Scientist: This site mixes exposed aromatic rings with several arginines, so a binder must cover greasy surface while accommodating charge. The target is an antitoxin SocA-like Panacea domain-containing protein from Actinomycetes.

Its sequence is: MAYVPTLIANNVLNRAFAEKYRISPMKLQKILYFAAAEYQKNTGKSLFSERFETWQYGPVLRSVYSEFRPFSRDFITRFAKDAENQSHMINESADPALQRVLDTVWSATKGHSAVDLSRITHMENSAWDKSFQNEQPFLSSDHIAADDTYRRELGLTTA

The starting helical minibinder, 80 residues long, is: PTLAERAEELEQEVAKAARDPDPVAKARRAARIAREIYEEFKNDPDDAGMARDILDFLTTLMRKAERRDRRQRGLPPTDQ

This is the structural model for those sequences.
């Protein structure tokens, strides 16, 4: 049903490592936000059971933050690992909507800096903006589903 | 250094500041670095626009953090 965030993070990191893009923990978080928003728009389902937190520089999944904390002053150089030190990712062939969302979002975001992606999550009436203005610690699922503010900026113009 | 390299340095400073207990101080530092980058690139015809956008964004975010902090202290708004 809903996916574990660090597994989807590995699907994103797999693309970054294969294409030799450097990706910071901050950039990863923003990509995961856009993936969650697009997946919900395309499927009507939440991508993650964990809620995004309302942090100063945009939406954050705490589990992903904790996993990649060692890279907070650098770029990520390894996959997330389970308790047995093994790395896993979601089999995208089993969820074609997930594959399409990840491909589309990765293509749209890979050339942006993390600061620019953070700016995009802060646009007026975005899910983050609504939660930040109301001092809410978590983004609302309904606001994420309704958030279209990033789509023009990322070139995601198909409804 | 290129604008891209300076933006990566700013990104690392912002990442250190994420979810800090003093968000106003961290927002001010990010805006200060963004201004340094803008001053560095403001006369570069290829990069001045992006440098300006980064400065404007982080300055706006700083002002939002300051307004939230004043509200939590019960102080009147400065810009509204």
């Amino acid at each position: 049903m809903a996916y574990v965030p660090t597994l989807i993070a590995n699907n994103v990191l797999n693309r970054a490592f294969a294409e030799k893009y450097r990706i910071s923990p901050m950039k990863l978080q923003k990509i995961l936000y856009f993936a969650a928003a697009e997946y919900q728009k395309n499927t009507g389902k939440s991508l993650f059971s964990e809620r995004f937190e309302t942090w100063q520089y945009g939406p954050v999944l705490r589990s992903v933050y904790s996993e990649f904390r060692p890279f907070s002053r650098d770029f990520i150089t390894r996959f997330a690992k389970d308790a047995e030190n093994q790395s896993h990712m979601i089999n995208e062939s089993a969820d074609p909507a997930l594959q399409r969302v990840l491909d589309t979002v990765w293509s749209a975001t890979k050339g942006h800096s993390a600061v620019d992606l953070s700016r995009i999550t802060h646009m007026e009436n975005s899910a983050w903006d609504k939660s930040f203005q109301n001092e809410q610690p978590f983004l609302s699922s309904d606001h994420i589903a309704a958030d279209d503010t990033y789509r023009r900026e990322l070139g995601l113009t198909t409804a | 250094p290129t604008l891209a390299e300076r933006a990566e340095e700013l990104e690392q400073e912002v990442a250190k500041a994420a979810r800090d207990p003093d968000p106003v101080a961290k927002a001010r530092r990010a805006a200060r670095i963004a201004r340094e980058i803008y001053e560095e690139f403001k006369n570069d015809p290829d990069d001045a626009g992006m440098a300006r956008d980064i400065l404007d964004f982080l300055t706006t975010l700083m002002r939002k953090a300051e307004r939230r902090d004043r509200r939590q202290r019960g102080l009147p708004p400065t810009d509204q």

Colleague: Every structure and binding outcome here is computed, not measured.

Scientist: What comes of mutating the binder's arginine 71 to asparagine, in helix 3?

Colleague: Predicted binding is about the same. Arg71 forms a salt bridge with target Glu135, while asparagine finds no steady partner, so that bridge seems dispensable. The starting design remains the current lead, on which each step builds.

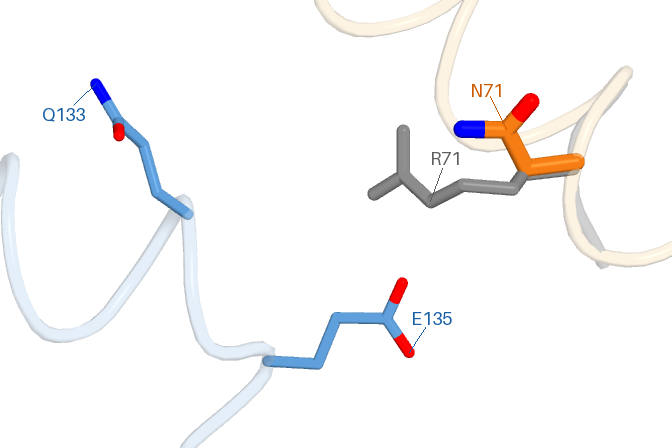
Arginine 71 to asparagine near target Gln133 and Glu135, with the old side chain gray, the new one orange and target residues blue. Throughout, dashed lines are the polar contacts of just the one model drawn; some don't hold up in repeat predictions, and the text doesn't count them.

Scientist: What about alanine 18 to tyrosine, arginine 19 to leucine, leucine 61 to glutamate and glutamine 72 to phenylalanine?

Colleague: The predicted effect is neutral, so none is kept. In helix 1, Tyr18 reaches target Trp55 and Tyr57, and Leu19 removes a positive charge near target Arg62. In helix 3, Glu61 still lies against target Tyr57 and adds a backbone hydrogen bond to target Gln56, while Phe72 has no lasting contact. These contacts do not explain the lack of improvement.

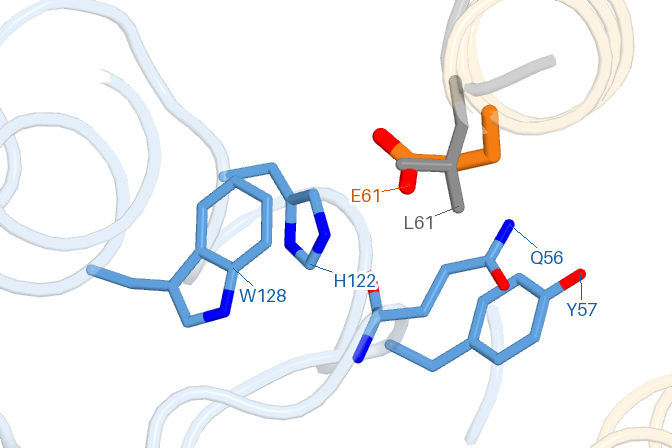
Leucine 61 to glutamate, with target Gln56, Tyr57, His122 and Trp128.

Scientist: And alanine 18 to arginine with leucine 61 to glutamine?

Colleague: That pair is predicted to bind more weakly. It cannot be placed reliably, so its contacts are unknown. Leu61 normally rests on target Tyr57, and a polar replacement might cover that ring less well, but glutamate is tolerated in the previous combination, so Arg18 may be responsible.

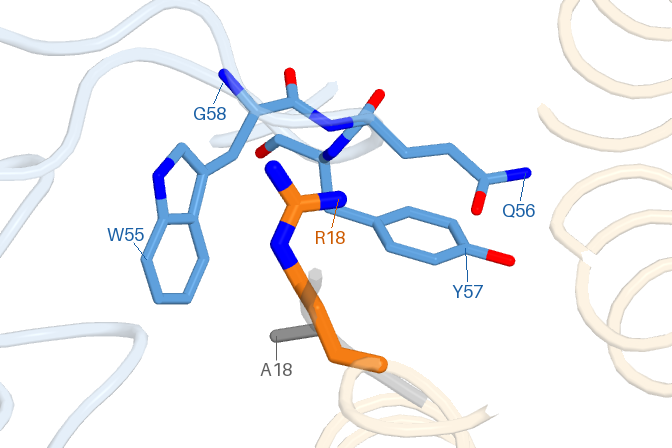
Alanine 18 to arginine, overlaid on the earlier pose beside target Trp55, Gln56 and Tyr57.

Scientist: How does glutamine 12 to valine with phenylalanine 57 to valine fare?

Colleague: It is a predicted loss, with no dependable bound arrangement. In the current lead, Phe57 of helix 3 nestles against target Val115, Ser118, Arg119 and His122, and binder Gln12 hydrogen-bonds to the backbone of target Asp74. Valine is much smaller than the first and lacks the polar group of the second, so either mutation could matter.

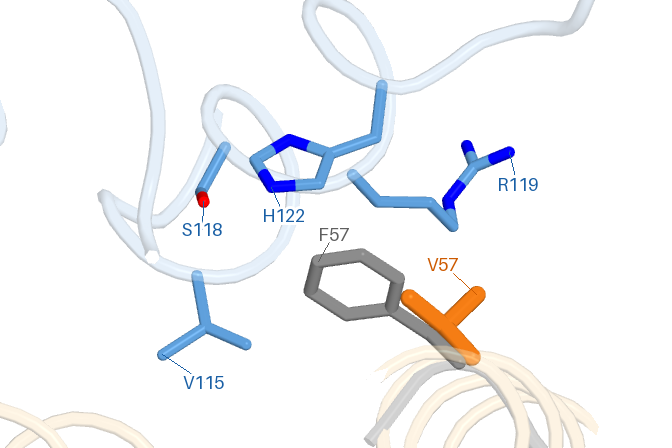
Phenylalanine 57 to valine, overlaid on the earlier pose among target Val115, Ser118, Arg119 and His122.

Scientist: What of proline 23 to valine with phenylalanine 57 to tyrosine?

Colleague: This comes out behind in the prediction, and its placement is uncertain. Pro23, in helix 2, only grazes target Gln56. Tyrosine's extra hydroxyl may fit poorly where Phe57 sits, though the pair does not isolate that.

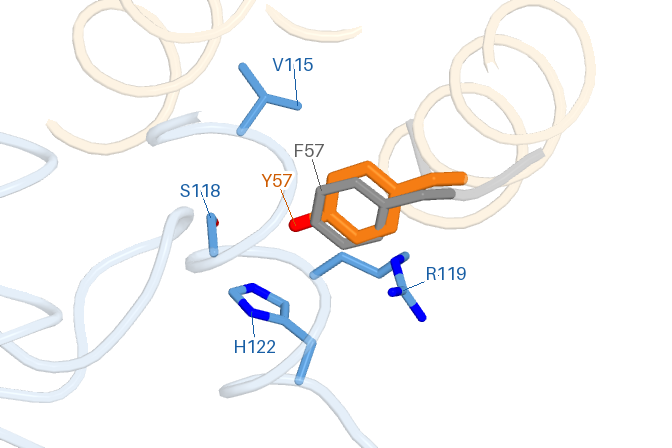
Phenylalanine 57 to tyrosine, overlaid on the earlier pose among target Val115, Ser118, Arg119 and His122.

Scientist: And lysine 26 to leucine alone?

Colleague: The prediction is essentially unchanged, and lysine stays. It only brushes target Tyr57 from helix 2, and leucine makes no steady contact, so little seems to be at stake.

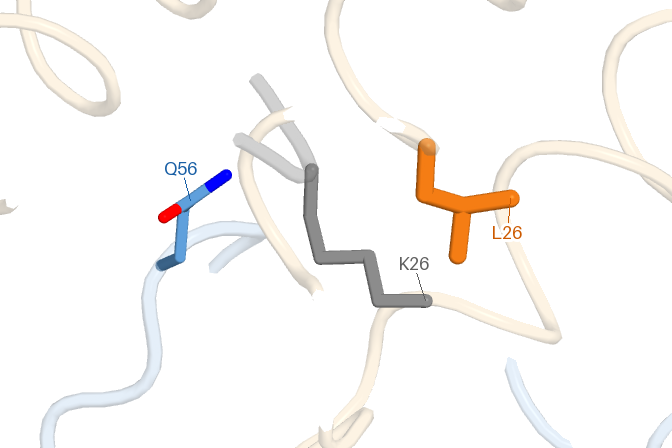
Lysine 26 to leucine near target Gln56.

Scientist: Take leucine 10 to alanine, glutamate 11 to lysine, lysine 16 to phenylalanine and alanine 18 to glycine, all in helix 1.

Colleague: Together they are predicted to destabilize the complex, leaving no trustworthy pose. In the current lead, Leu10 covers target Val115, Glu11 hydrogen-bonds to target Ser24, and Lys16 leans on target Arg73. Lost bulk, a reversed charge or a helix loosened by glycine could each contribute.

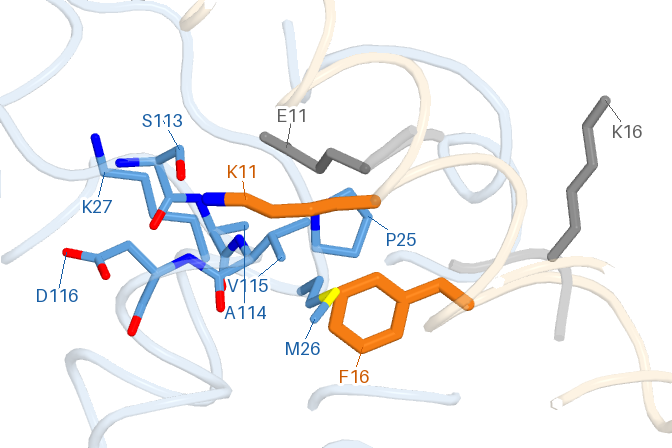
Glutamate 11 to lysine and lysine 16 to phenylalanine, overlaid on the earlier pose with target Met26, Lys27, Ala114 and Val115.

Scientist: What about alanine 7 to serine, leucine 10 to proline, phenylalanine 57 to isoleucine and arginine 68 to proline?

Colleague: The predicted effect is negative, and the binding mode is unresolved. Proline lacks the backbone hydrogen that a helix needs, so helices 1 and 3 may distort. The binder also gives up Leu10 and Phe57, both of which cover target Val115.

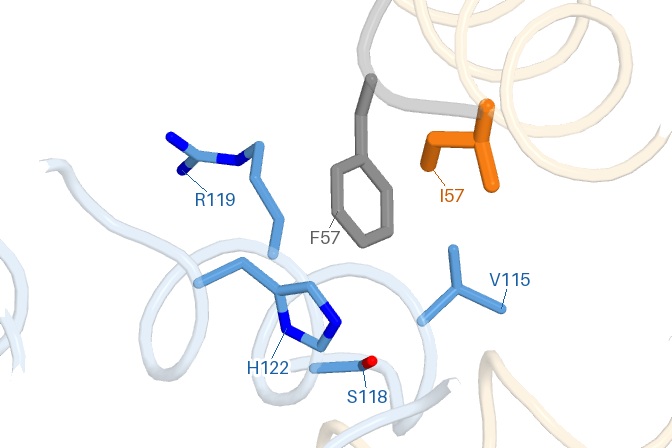
Phenylalanine 57 to isoleucine, overlaid on the earlier pose among target Val115, Ser118, Arg119 and His122.

Scientist: And glutamine 12 to histidine, valine 14 to leucine, alanine 18 to phenylalanine and lysine 64 to asparagine?

Colleague: They come out level in the prediction and are not kept. His12 trades the hydrogen bond to target Asp74 for packing against target Arg73, and Phe18 reaches target Trp55 and Tyr65. Leu14 still meets target Met26 and Tyr57, and Asn64 still meets target Phe132. Again, a combination with a ring at binder position 18 adds contact without evident benefit.

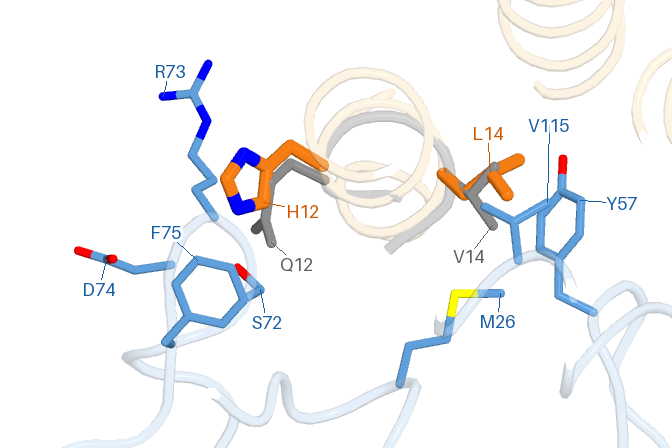
Valine 14 to leucine and glutamine 12 to histidine, with target Met26, Tyr57, Arg73 and Asp74.

Scientist: What does aspartate 53 to lysine do, in helix 3?

Colleague: It brings a large predicted gain and becomes the current lead. Aspartate has no steady contact, whereas lysine lies along target Arg119, and binder Lys26 now settles against target Tyr57. Two neighboring positive charges would normally repel, but packing between their long side chains may compensate, as may the nearby negative charge of target Glu153. The credit belongs to this single mutation, even if the mechanism is uncertain.

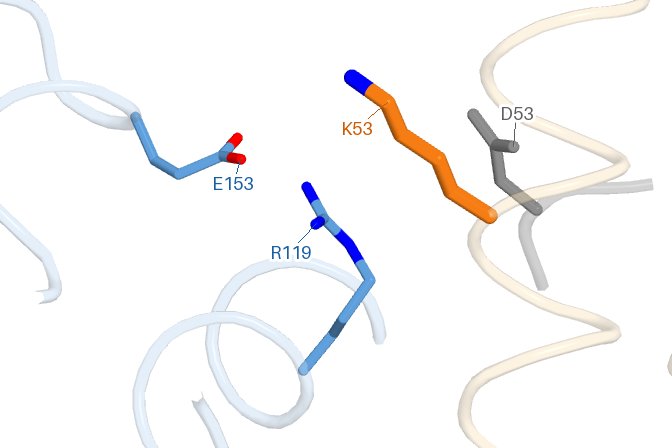
Aspartate 53 to lysine, with target Arg119 and Glu153.

Scientist: How about glutamate 8 to proline with lysine 53 to glycine?

Colleague: That variant is predicted to bind far more weakly, and no reliable pose emerges. Glycine removes the side chain lying along target Arg119, while proline removes Glu8's salt bridge with target Arg22. Both also tend to weaken helices, so the blame cannot be divided.

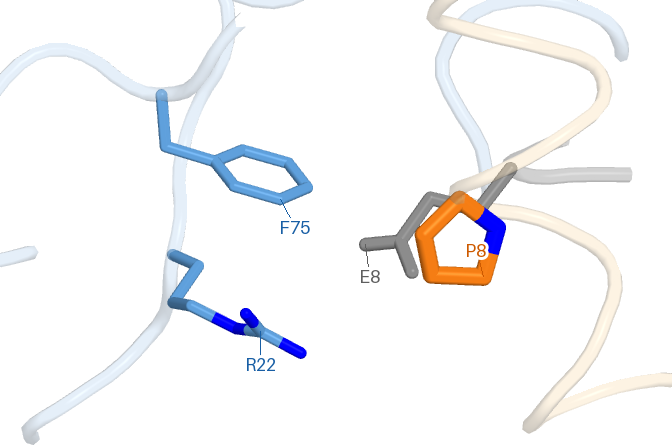
Glutamate 8 to proline, with target Arg22 and Phe75.

Scientist: Consider alanine 30 to valine, methionine 50 to valine, phenylalanine 57 to tryptophan and arginine 68 to tyrosine.

Colleague: The set is a predicted loss. Trp57 keeps phenylalanine's partners, reaches target Tyr57 and hydrogen-bonds to target His122. However, Val50 scarcely reaches target Asp116, which methionine rests against, and binder positions 64 and 68 both lose their packing with target Phe132. Val30 remains marginal. Loosening along helix 3 may outweigh what the larger ring adds.

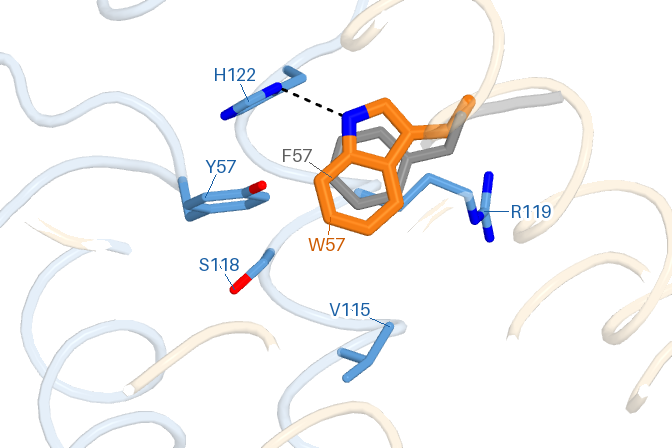
Phenylalanine 57 to tryptophan, with target Tyr57, Val115, Ser118, Arg119 and His122.

Scientist: And lysine 16 to aspartate with alanine 18 to glutamate?

Colleague: The predicted effect is positive, and both join the current lead. Asp16 leaves target Arg73 for a salt bridge with target Lys30 and contact with target Trp55. Where alanine had no steady partner, Glu18 pairs with target Arg62 and lies against target Trp55 and Tyr65. Acidic side chains plausibly suit this basic patch, though neither mutation is isolated.

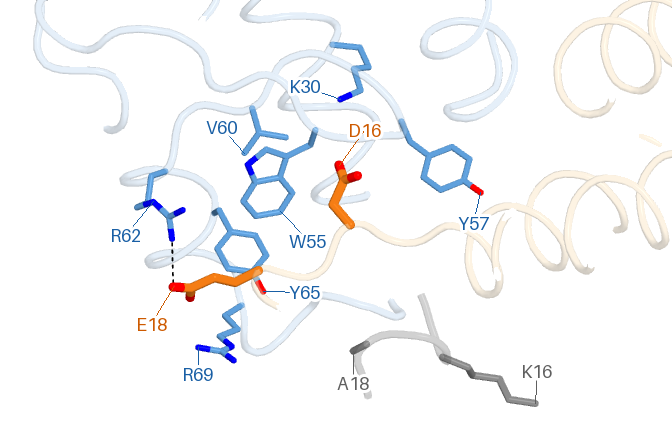
Lysine 16 to aspartate and alanine 18 to glutamate, with the old binder overlaid on the new pose near target Lys30, Trp55, Arg62 and Tyr65.

Scientist: What follows from alanine 17 to isoleucine with phenylalanine 57 to histidine?

Colleague: The pair is predicted to destabilize the complex. Ile17 gains contact with target Tyr57. His57 hydrogen-bonds to the target's Ser118 and Arg119 backbone but no longer covers its Val115, and binder Asp16 loses the bridge to target Lys30. The new polar bonds may be a poor exchange for hydrophobic cover.

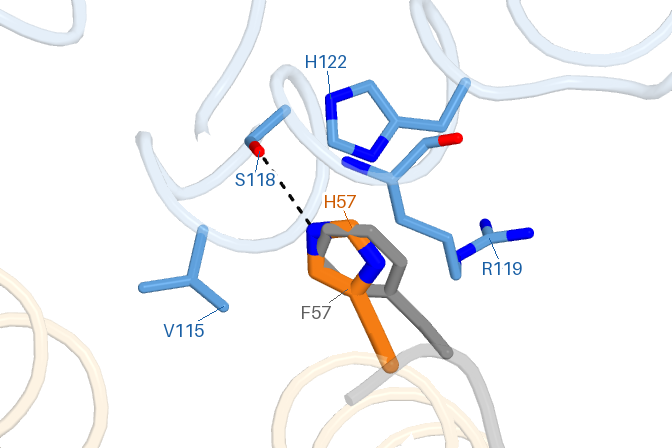
Phenylalanine 57 to histidine, with target Val115, Ser118, Arg119 and His122.

Scientist: What about alanine 15 to glutamine, lysine 26 to alanine, alanine 30 to leucine and alanine 65 to isoleucine?

Colleague: This variant is predicted to bind more tightly, and all four enter the current lead. Three glancing contacts become real packing: Gln15 on target Met26, Leu30 on target Tyr57 and Ile65 on target Gln56. Within helix 2, Leu30 seems to take over as Ala26 withdraws from that tyrosine. Binder Asp16 also switches its salt bridge from target Lys30 to Arg73. Filling gaps from all three helices is a plausible shared explanation.

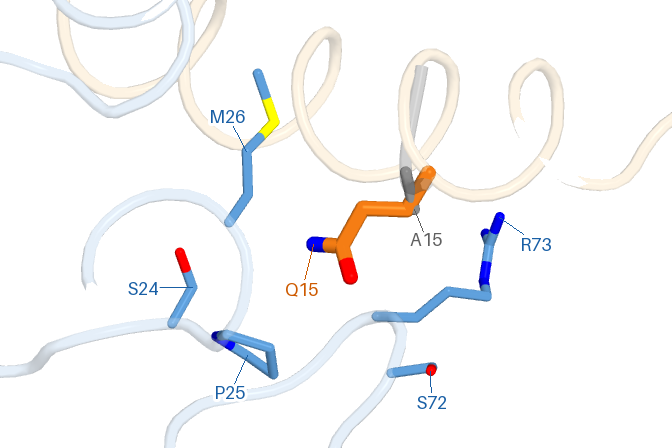
Alanine 15 to glutamine, with target Ser24, Met26, Ser72 and Arg73.

Scientist: And glutamine 12 to tryptophan with glutamate 18 to valine?

Colleague: Predicted binding holds steady, so the current lead stays. Trp12 keeps the backbone hydrogen bond to target Arg73 and spreads onto target Ser24, Asp74 and Phe75. Val18 still touches target Trp55 but loses glutamate's hydrogen bonds to the target backbone at Gln56 and Tyr57. These changes may cancel, or neither may matter much.

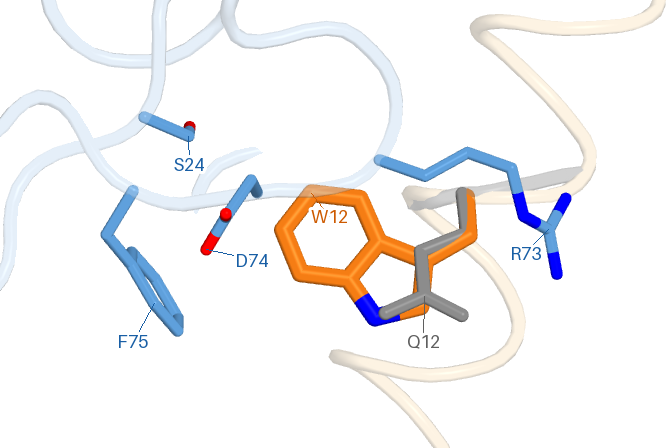
Glutamine 12 to tryptophan, with target Ser24, Arg73, Asp74 and Phe75.

Scientist: How does leucine 10 to tyrosine with aspartate 16 to tryptophan fare?

Colleague: It falls behind in the prediction. Tyr10 still covers target Val115, and Trp16 still touches target Arg73 but cannot form aspartate's salt bridge. A bridge between binder Lys53 and target Glu153 also disappears, so lost charge pairing may contribute.

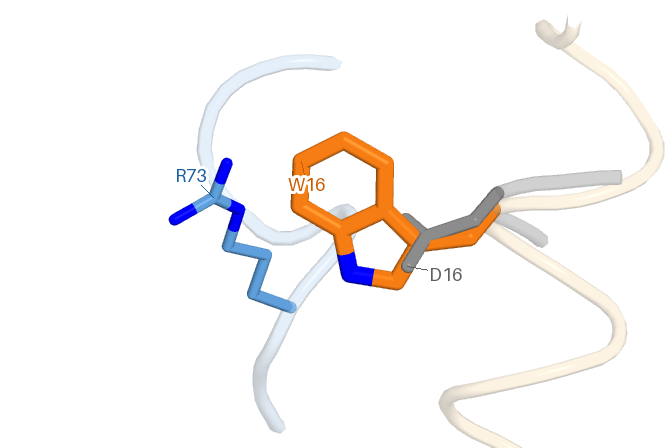
Aspartate 16 to tryptophan beside target Arg73.

Scientist: Which design ranks highest overall?

Colleague: The current lead, which carries Gln15, Asp16, Glu18, Ala26, Leu30, Lys53 and Ile65. It is predicted to bind far more tightly than the start, with a confidently modelled interface.

Its sequence is: PTLAERAEELEQEVQDAERDPDPVAAARRLARIAREIYEEFKNDPDDAGMARKILDFLTTLMRKIERRDRRQRGLPPTDQ

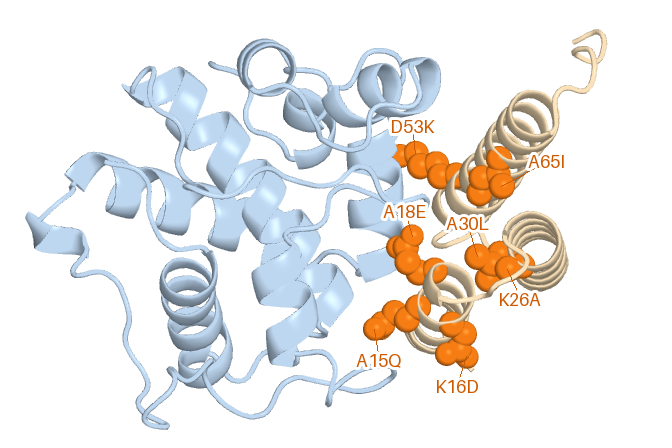
The whole final complex, with the target pale blue, the binder pale orange and side chains that differ from the start as orange spheres.

Scientist: So what does this target want from a binder?

Colleague: On helix 3, the predictions most clearly favor Lys53, which lies along target Arg119 and pairs with target Glu153. They also favor keeping Phe57 against the target helix bearing Ser118 and His122. Every replacement falls behind, though always alongside other mutations.

On helix 1, they favor hydrophobic Leu10 and Val14 against the target's Val115, Met26 and Tyr57, with acidic residues at binder positions 8, 11, 16 and 18 supplying salt bridges and hydrogen bonds. Binder Leu30 and Leu61 add cover for target Tyr57, while binder Gln15 and Ile65 fill gaps, all supported only in combinations.

They disfavor combinations that put proline or glycine into the helices or remove the acid at binder position 8, 11 or 16. Extra aromatic contact at binder position 12 or 18 brings no net predicted gain in these variants.